# Side-chain swaps in a minibinder for 8-oxo-dGTP diphosphatase

Target, 8-oxo-dGTP diphosphatase from Pseudomonadota: MCQNSYKLIKLIYSRPILYQSHEIFGSKHIEVAVLVLINHQNRVLLTQRRCDVHLPDYWEFPGGKIESEETPKQALLREIQEELAYQPSQAQAWQKIDYQYPDFSVRLHIFKEHAEQPQVHSNEQQAMQWCAITELSNQQLPPANQGIVDALMQL

Starting binder: MTTVQQYLAIYDEFMDGKISYEEFERRVKELYDNNPLSGETKAQLSFLMNVFPGEIKRQARAQQ

Backbone model:
């Protein structure tokens, strides 16, 4: 039931021409820098906000909003330092993913880094996990992040 | 207004300096407590809350 309902809802909201032509207000666009950090065990780092029991089961790739007058790389370095006390010195721009939610759109600027034993530490009391790439489909991720999983599975 | 639209409106008021960080947190918590959330709505809010936390913290510090 949930997967079929999700696909139907996603199909309805993936028709942006029809949605945009009939709904003029409420459109907001957000640009985000995201890090795909892969360790020596071929696992990626996921983080989770812990302050609200209604949302505790969703995981995300670390990152944050690109602010005015920042490049995507500058935002990545700032956000990853703030969240994880980590400097992703070898991160490379990998992909851009656009996604349309019902009430806003988002562009993900995705950076990828392979590091042997990256020393990450939660600075913001967020839960962290290292997830095998093959197990990412078992995680609850926001739809905007699903494109990242799809790209990783093609490597 | 949807729950996601209400969150975005509260966020915009906070970022515009129209409400304090304490009022922002209170209104967001009230929004969640008063609304049953579908899985899709939870995913959208989870994404937004993870995207904004640094910006919210910087704005909160600027108000102090």
């Amino acid at each position: 039931m949930c997967q079929n309902s999700y696909k139907l809802i996603k199909l309805i909201y993936s028709r942006p021409i029809l949605y945009q032509s009939h709904e003029i207000f409420g459109s907001k666009h957000i640009e985000v820098a995201v890090l795909v950090l892969i360790n020596h065990q071929n696992r990626v780092l996921l983080t989770q906000r812990r302050c609200d029991v209604h949302l505790p089961d969703y995981w995300e790739f670390p990152g944050g909003k690109i602010e005015s007058e920042e490049t995507p790389k500058q935002a990545l370095l700032r956000e990853i330092q703030e969240e994880l006390a980590y400097q992703p010195s070898q991160a490379q721009a990998w992909q851009k993913i656009d996604y349309q939610y019902p009430d806003f759109s988002v562009r993900l600027h995705i950076f990828k880094e392979h590091a042997e034993q990256p020393q990450v530490h939660s600075n913001e009391q967020q839960a962290m996990q290292w997830c095998a790439i093959t197990e990412l489909s078992n995680q609850q991720l926001p739809p905007a992040n699903q494109g990242i999983v799809d790209a990783l599975m093609q490597l | 207004m949807t729950t996601v639209q209400q969150y975005l409106a509260i966020y915009d008021e906070f970022m515009d300096g129209k409400i304090s960080y304490e009022e922002f947190e209170r209104r967001v918590k009230e929004l969640y407590d008063n609304n049953p959330l579908s899985g899709e709505t939870k995913a959208q809010l989870s994404f937004l809350m993870n995207v904004f936390p640094g910006e919210i913290k910087r704005q909160a510090r600027a108000q102090q």

However plausible they seem, all structures and binding effects here are computed, not measured.

## Ser46→Ala/Arg58→Gln

Problem: In the binder's third helix, Ser46 rests on target Tyr58, while Arg58 forms salt bridges with target Glu67, Glu79 and Glu82 near the like-charged Arg78. Verdict on Ser46→Ala/Arg58→Gln?

Solution: Predicted beneficial, and both swaps carry forward. Ala46 reaches target Pro56 as well as Tyr58, a patch that may suit a nonpolar methyl. Gln58 gives up the salt bridges but relieves the charge conflict. Either swap could be responsible.

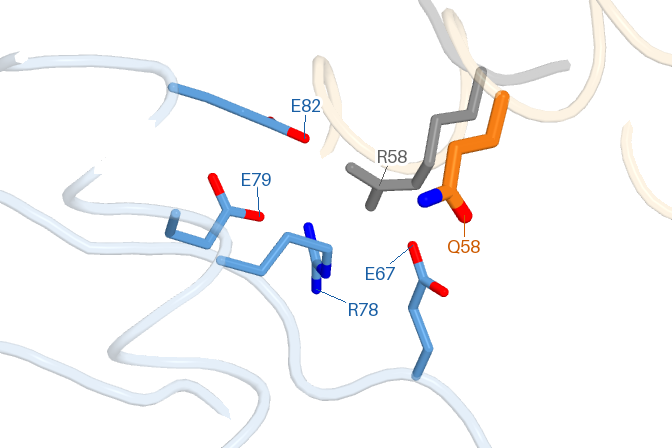
Arg58→Gln beside target Glu67, Arg78, Glu79 and Glu82, with the old side chain gray, the new one orange and target residues blue. These views use one predicted model apiece and draw its polar contacts as dashes; only those that persist from model to model count as bonds in the text.

## Phe47→Trp

Problem: Third-helix Phe47 nestles among target Tyr101, Phe104, Val106 and Ala144. Does Phe47→Trp bring stronger predicted binding than the best design so far?

Solution: No, predicted binding weakens sharply. No reliable binding mode emerges, perhaps because the larger ring overfills this hydrophobic pocket.

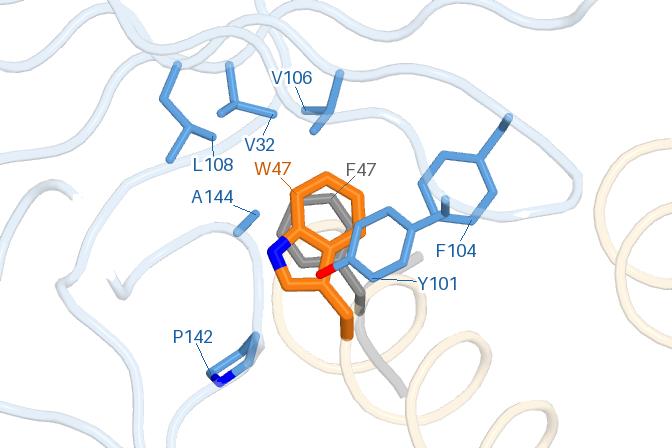
Phe47→Trp amid target Tyr101, Phe104, Val106 and Ala144.

## Tyr32→Phe/Gln58→Arg

Problem: Second-helix Tyr32 leans on target Asp52, and binder Gln58 grazes target Glu67 and Arg78. How might Tyr32→Phe/Gln58→Arg affect recognition?

Solution: Predicted recognition improves, and both swaps stay. Phe32 only brushes target Asp52 and Leu55, while Arg58 regains its Glu67 salt bridge. That pairing may help, but the design now outperforms the start with the same residue at 58, suggesting a contribution from Ala46, Phe32 or both.

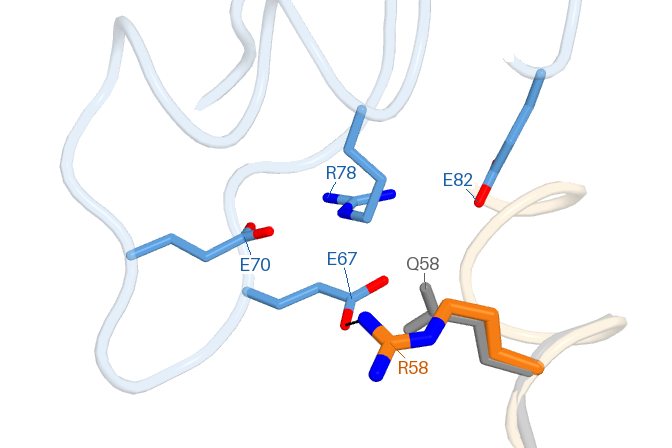
Gln58→Arg near target Glu67, Arg78 and Glu82, with the old binder laid onto the new pose.

## Leu45→Asn/Glu55→Gln

Problem: On the third helix, Leu45 meets target Leu55, and Glu55 forms a salt bridge with target Lys65 near the like-charged Glu67. Is Leu45→Asn/Glu55→Gln a predicted improvement?

Solution: No, a large regression. The binder shifts, Asn45 scarcely reaches Leu55, and Gln55 trades the salt bridge for a hydrogen bond to Glu67. Lost hydrophobic contact, lost charge pairing or both may matter.

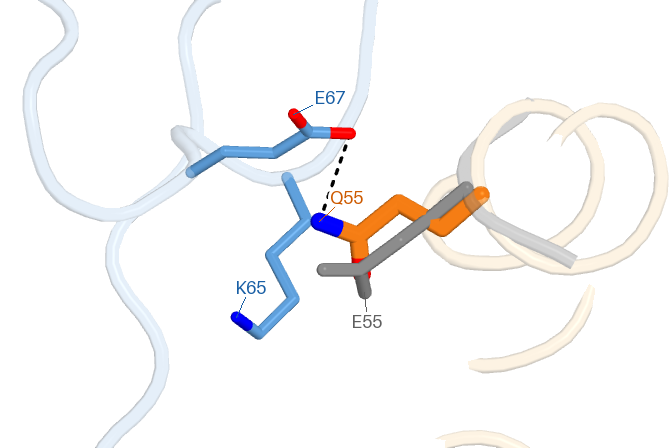
Glu55→Gln beside target Lys65 and Glu67.

## Val4→Tyr/Glu55→Leu

Problem: First-helix Val4 contacts target Asp103 and Phe104, and binder Glu55 pairs with target Lys65. Verdict on Val4→Tyr/Glu55→Leu?

Solution: Predicted highly detrimental, with no dependable placement. Tyrosine may crowd its neighbours, and leucine cannot form the salt bridge.

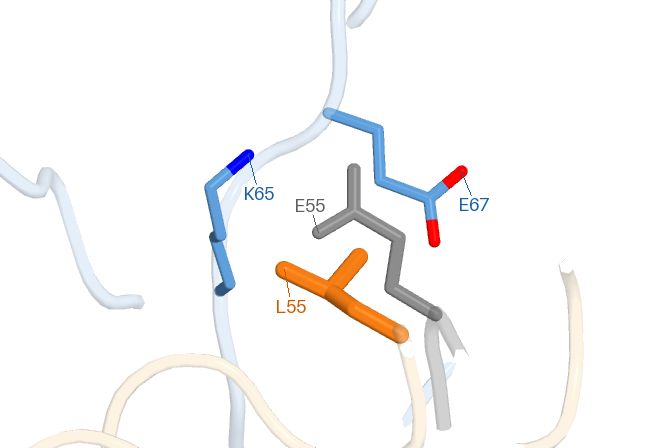
Glu55→Leu near target Lys65 and Glu67, overlaid on the earlier pose.

## Val4→Leu/Met49→Leu

Problem: Binder Val4 sits against target Asp103 and Phe104, and third-helix Met49 against target Leu55. Does Val4→Leu/Met49→Leu strengthen predicted binding?

Solution: No, it is expected to weaken greatly. Leu4 loses Phe104, and Leu49 only skims target Arg49 and Leu55. Binder Thr2 and Leu8 also lose Asp103 and Phe104, respectively, suggesting a disturbed N-terminal fit despite new contacts elsewhere.

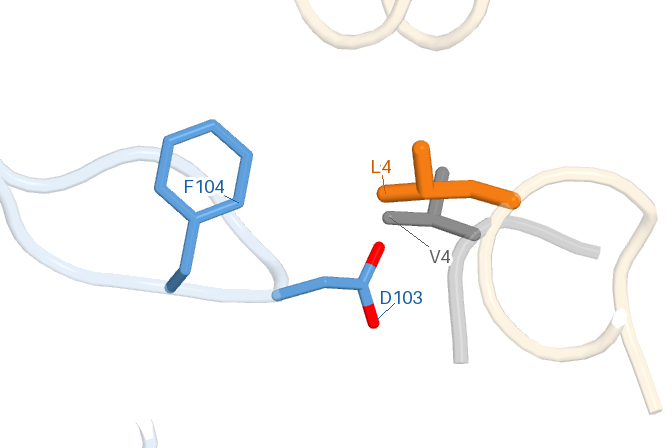
Val4→Leu beside target Asp103 and Phe104.

## Gln44→Trp/Val51→Ile

Problem: On the third helix, Gln44 lies along target residues 101–104, hydrogen-bonding to Asp103. Val51 touches target Val32 and makes a backbone hydrogen bond with target Lys65. What might Gln44→Trp/Val51→Ile do to recognition?

Solution: Predicted recognition suffers badly. Ile51 preserves valine's contacts, whereas Trp44 keeps only Tyr101. The lost hydrogen bonds are the likelier cause, though neither swap is tested alone.

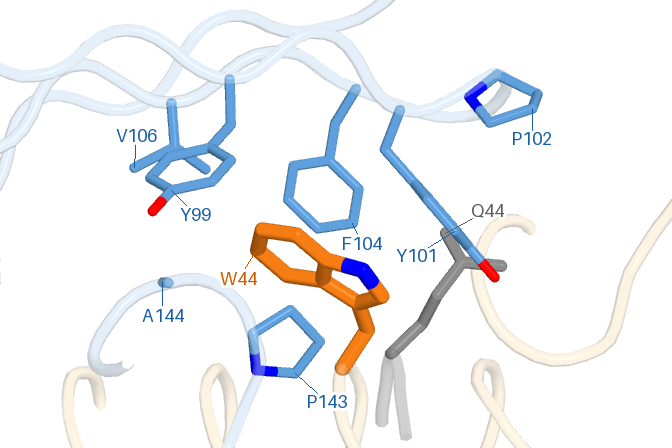
Gln44→Trp near target Tyr101, Pro102 and Phe104.

## Leu45→Tyr

Problem: Binder Leu45 makes a hydrophobic contact with target Leu55. Does the Leu45→Tyr variant represent a predicted improvement?

Solution: No, a severe regression, with no convincing complex. A bulky ring with a polar tip probably fits poorly where two leucines meet.

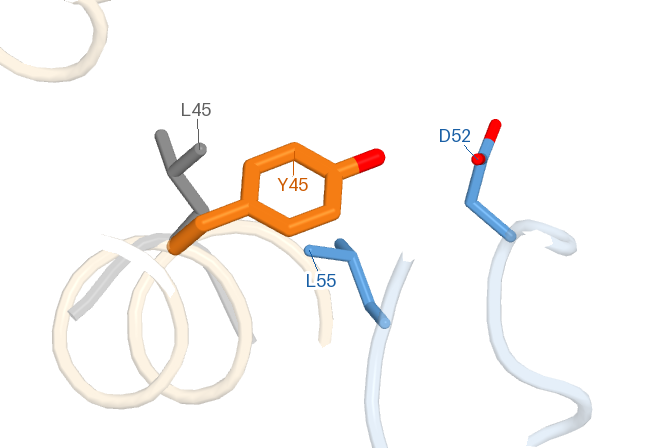
Leu45→Tyr near target Asp52 and Leu55, overlaid on the earlier pose.

## Glu40→Ile/Leu48→Ile

Problem: Third-helix Glu40 and Leu48 rest on target Pro102 and Phe104, respectively. Verdict on Glu40→Ile/Leu48→Ile?

Solution: Predicted strongly detrimental, and the binder's placement becomes uncertain. Isoleucine branches next to the backbone, which might spoil the helix or its fit at either site.

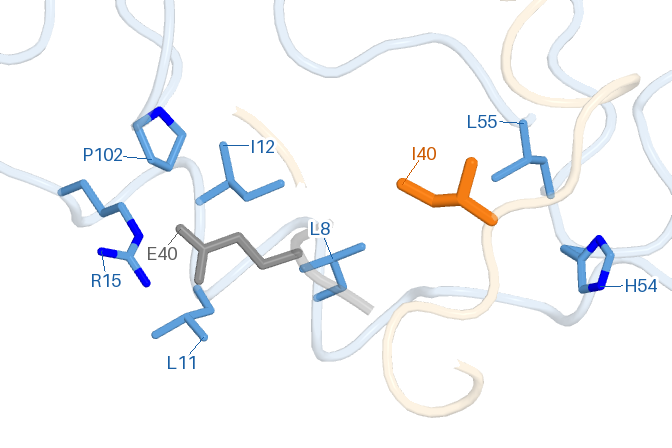
Glu40→Ile with target His54, Leu55 and Pro102, overlaid on the earlier pose.

## Leu48→Glu/Glu55→Ala

Problem: Binder Leu48 covers target Phe104, while binder Glu55 pairs with target Lys65. Does Leu48→Glu/Glu55→Ala bring tighter predicted binding?

Solution: No, modelled binding falls steeply, without a trustworthy pose. Placing a charge against an aromatic ring and removing a salt bridge could each be costly.

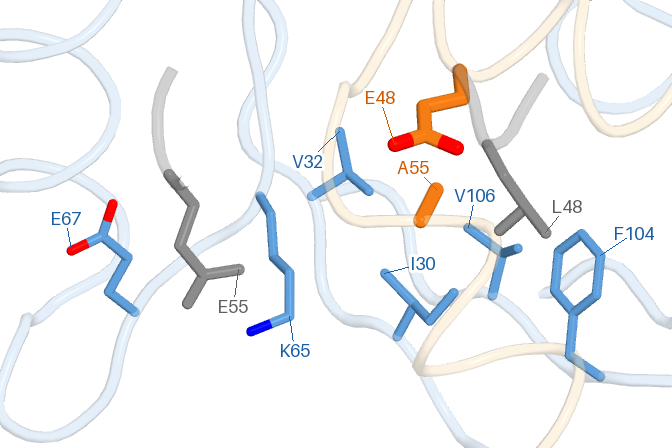
Leu48→Glu/Glu55→Ala near target Phe104, Lys65 and Glu67, overlaid on the earlier pose.

## Leu48→Ala/Asn50→Thr

Problem: Binder Leu48 touches target Phe104. Nearby Asn50 contacts target Glu60, and its backbone hydrogen-bonds to target Arg49. How would Leu48→Ala/Asn50→Thr affect recognition?

Solution: Predicted recognition suffers greatly. Ala48 still meets Phe104, and Thr50 exchanges the Arg49 bond for one to Glu60. Alanine may bury too little surface, but the contacts give no clear explanation.

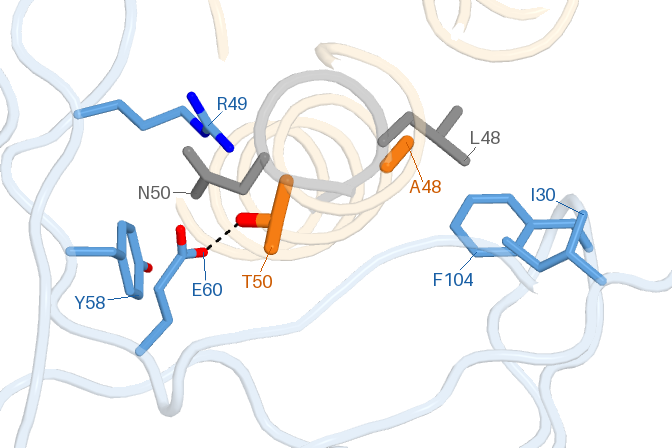
Leu48→Ala/Asn50→Thr beside target Phe104, Arg49 and Glu60.

## Glu40→Asp/Met49→Ala

Problem: Binder Glu40 leans on target Pro102, and binder Met49 on target Leu55. Is Glu40→Asp/Met49→Ala a predicted improvement?

Solution: No, predicted binding is about the same, and neither swap is kept. Both shorter side chains only graze the target, and binder Lys42 loses Leu55, so these contacts seem to contribute little.

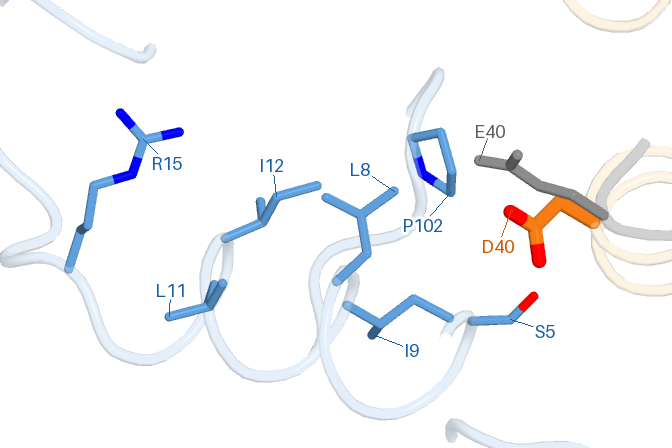
Glu40→Asp with target Ile12, Arg15 and Pro102.

## Phe32→Leu/Phe52→Leu

Problem: Binder Phe32 brushes target Asp52 and Leu55, while third-helix Phe52 lies against target Ile30 and Lys65. Verdict on Phe32→Leu/Phe52→Leu?

Solution: Predicted very detrimental, with no credible binding mode. Leucine may not replace the broad ring at 52, though the swap at 32 could also matter.

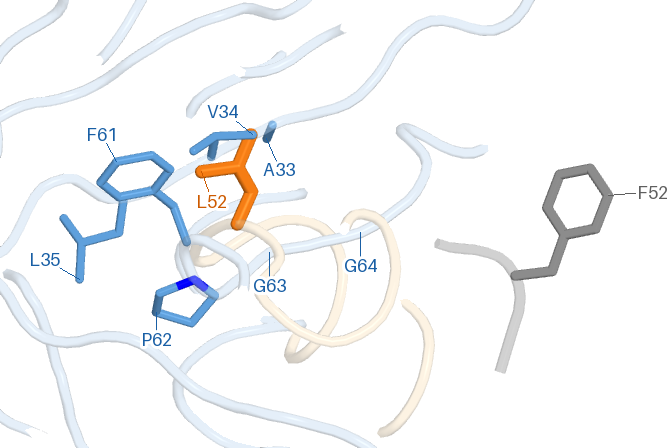
Phe52→Leu with target Phe61, Pro62, Gly63 and Gly64, overlaid on the earlier pose.

## Phe47→Ile/Arg58→His

Problem: Binder Phe47 contacts target Tyr101, Phe104, Val106, Pro142 and Ala144. Binder Arg58 pairs with target Glu67. Does Phe47→Ile/Arg58→His strengthen predicted binding?

Solution: No, it is expected to weaken. The binder shifts, Ile47 retains only Tyr101 and Phe104, and His58 hydrogen-bonds to Glu67. Since an earlier variant fares well with glutamine at 58, an underfilled pocket seems the likelier cause.

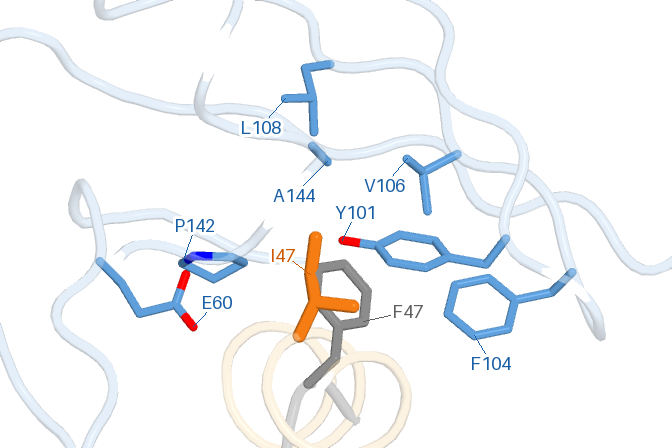
Phe47→Ile amid target Tyr101, Phe104, Val106, Pro142 and Ala144.

## Asp33→Lys/Ala43→Arg

Problem: Second-helix Asp33 grazes target His54, and third-helix Ala43 grazes target Tyr58. What might Asp33→Lys/Ala43→Arg mean for recognition?

Solution: Predicted recognition looks essentially unchanged, and the best design so far stands. Lys33 finds no lasting partner, and Arg43 only skims target Tyr58, Tyr101 and Pro143. Both probably have room at the interface's edge.

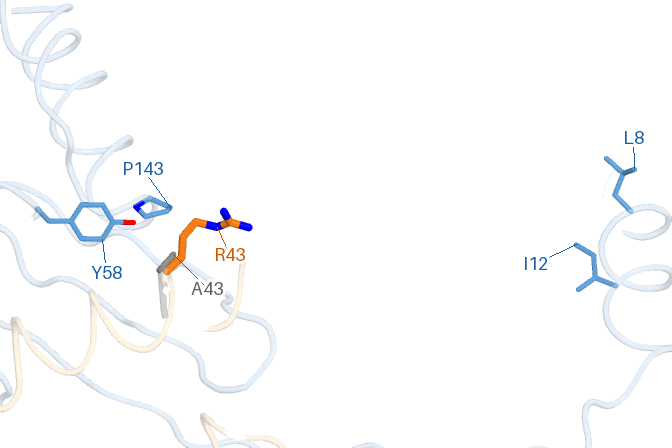
Ala43→Arg near target Tyr58 and Pro143.

## Phe47→Ala/Phe52→Glu

Problem: Binder Phe47 occupies the target's hydrophobic pocket, and binder Phe52 meets target Ile30 and Lys65. Does the Phe47→Ala/Phe52→Glu variant represent a predicted improvement?

Solution: No, a major regression, with no well-defined complex. Removing both rings likely strips away much of the hydrophobic contact.

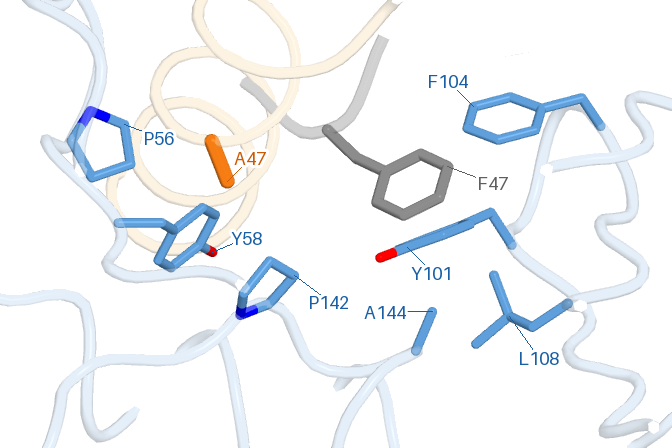
Phe47→Ala among target Tyr101, Phe104, Pro142 and Ala144, overlaid on the earlier pose.

## Pro53→Ser

Problem: Pro53, within the binder's third helix, rests against target Arg49. Verdict on Pro53→Ser?

Solution: Predicted beneficial, and the swap is kept. Ser53 maintains the contact and adds a hydrogen bond to Arg49, although binder Asn50 loses its own. A polar partner may suit arginine better, and removing proline may ease the helix.

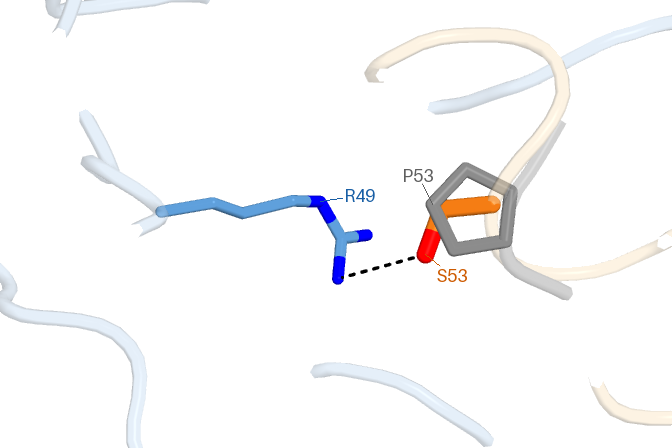
Pro53→Ser beside target Arg49.

## What this target wants

The best design overall carries Tyr32→Phe/Ser46→Ala/Pro53→Ser and is predicted to bind far better than the start: MTTVQQYLAIYDEFMDGKISYEEFERRVKELFDNNPLSGETKAQLAFLMNVFSGEIKRQARAQQ

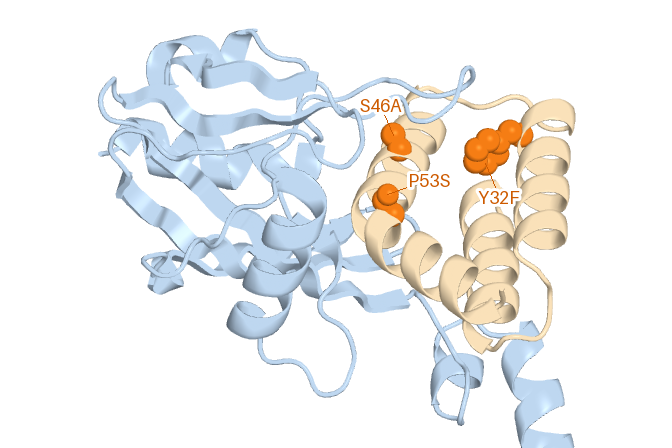
The final complex, with the target pale blue, the binder pale orange and side chains that differ from the start as orange spheres.

The predictions favor an interface carried by the binder's third helix. Phe47 fills the pocket around target Tyr101 and Phe104, Leu45 meets target Leu55, Leu48 covers target Phe104, and Phe52 lies on target Ile30. Small Ala46 suits target Pro56 and Tyr58, with binder Val4 and Phe32 supporting from the other helices.

Around this core, they favor Gln44 bonding to target Asp103, Ser53 to target Arg49, and Glu55 and Arg58 pairing with target Lys65 and Glu67, respectively. Binder positions 33, 40, 43 and 49 appear to tolerate some change.

They argue against resizing Phe47, putting a bulky or polar residue at 45, enlarging Val4, or replacing Gln44, Leu48, Phe52 or Glu55. Only Phe47→Trp, Leu45→Tyr and Pro53→Ser are tested alone, so the other preferences are more tentative.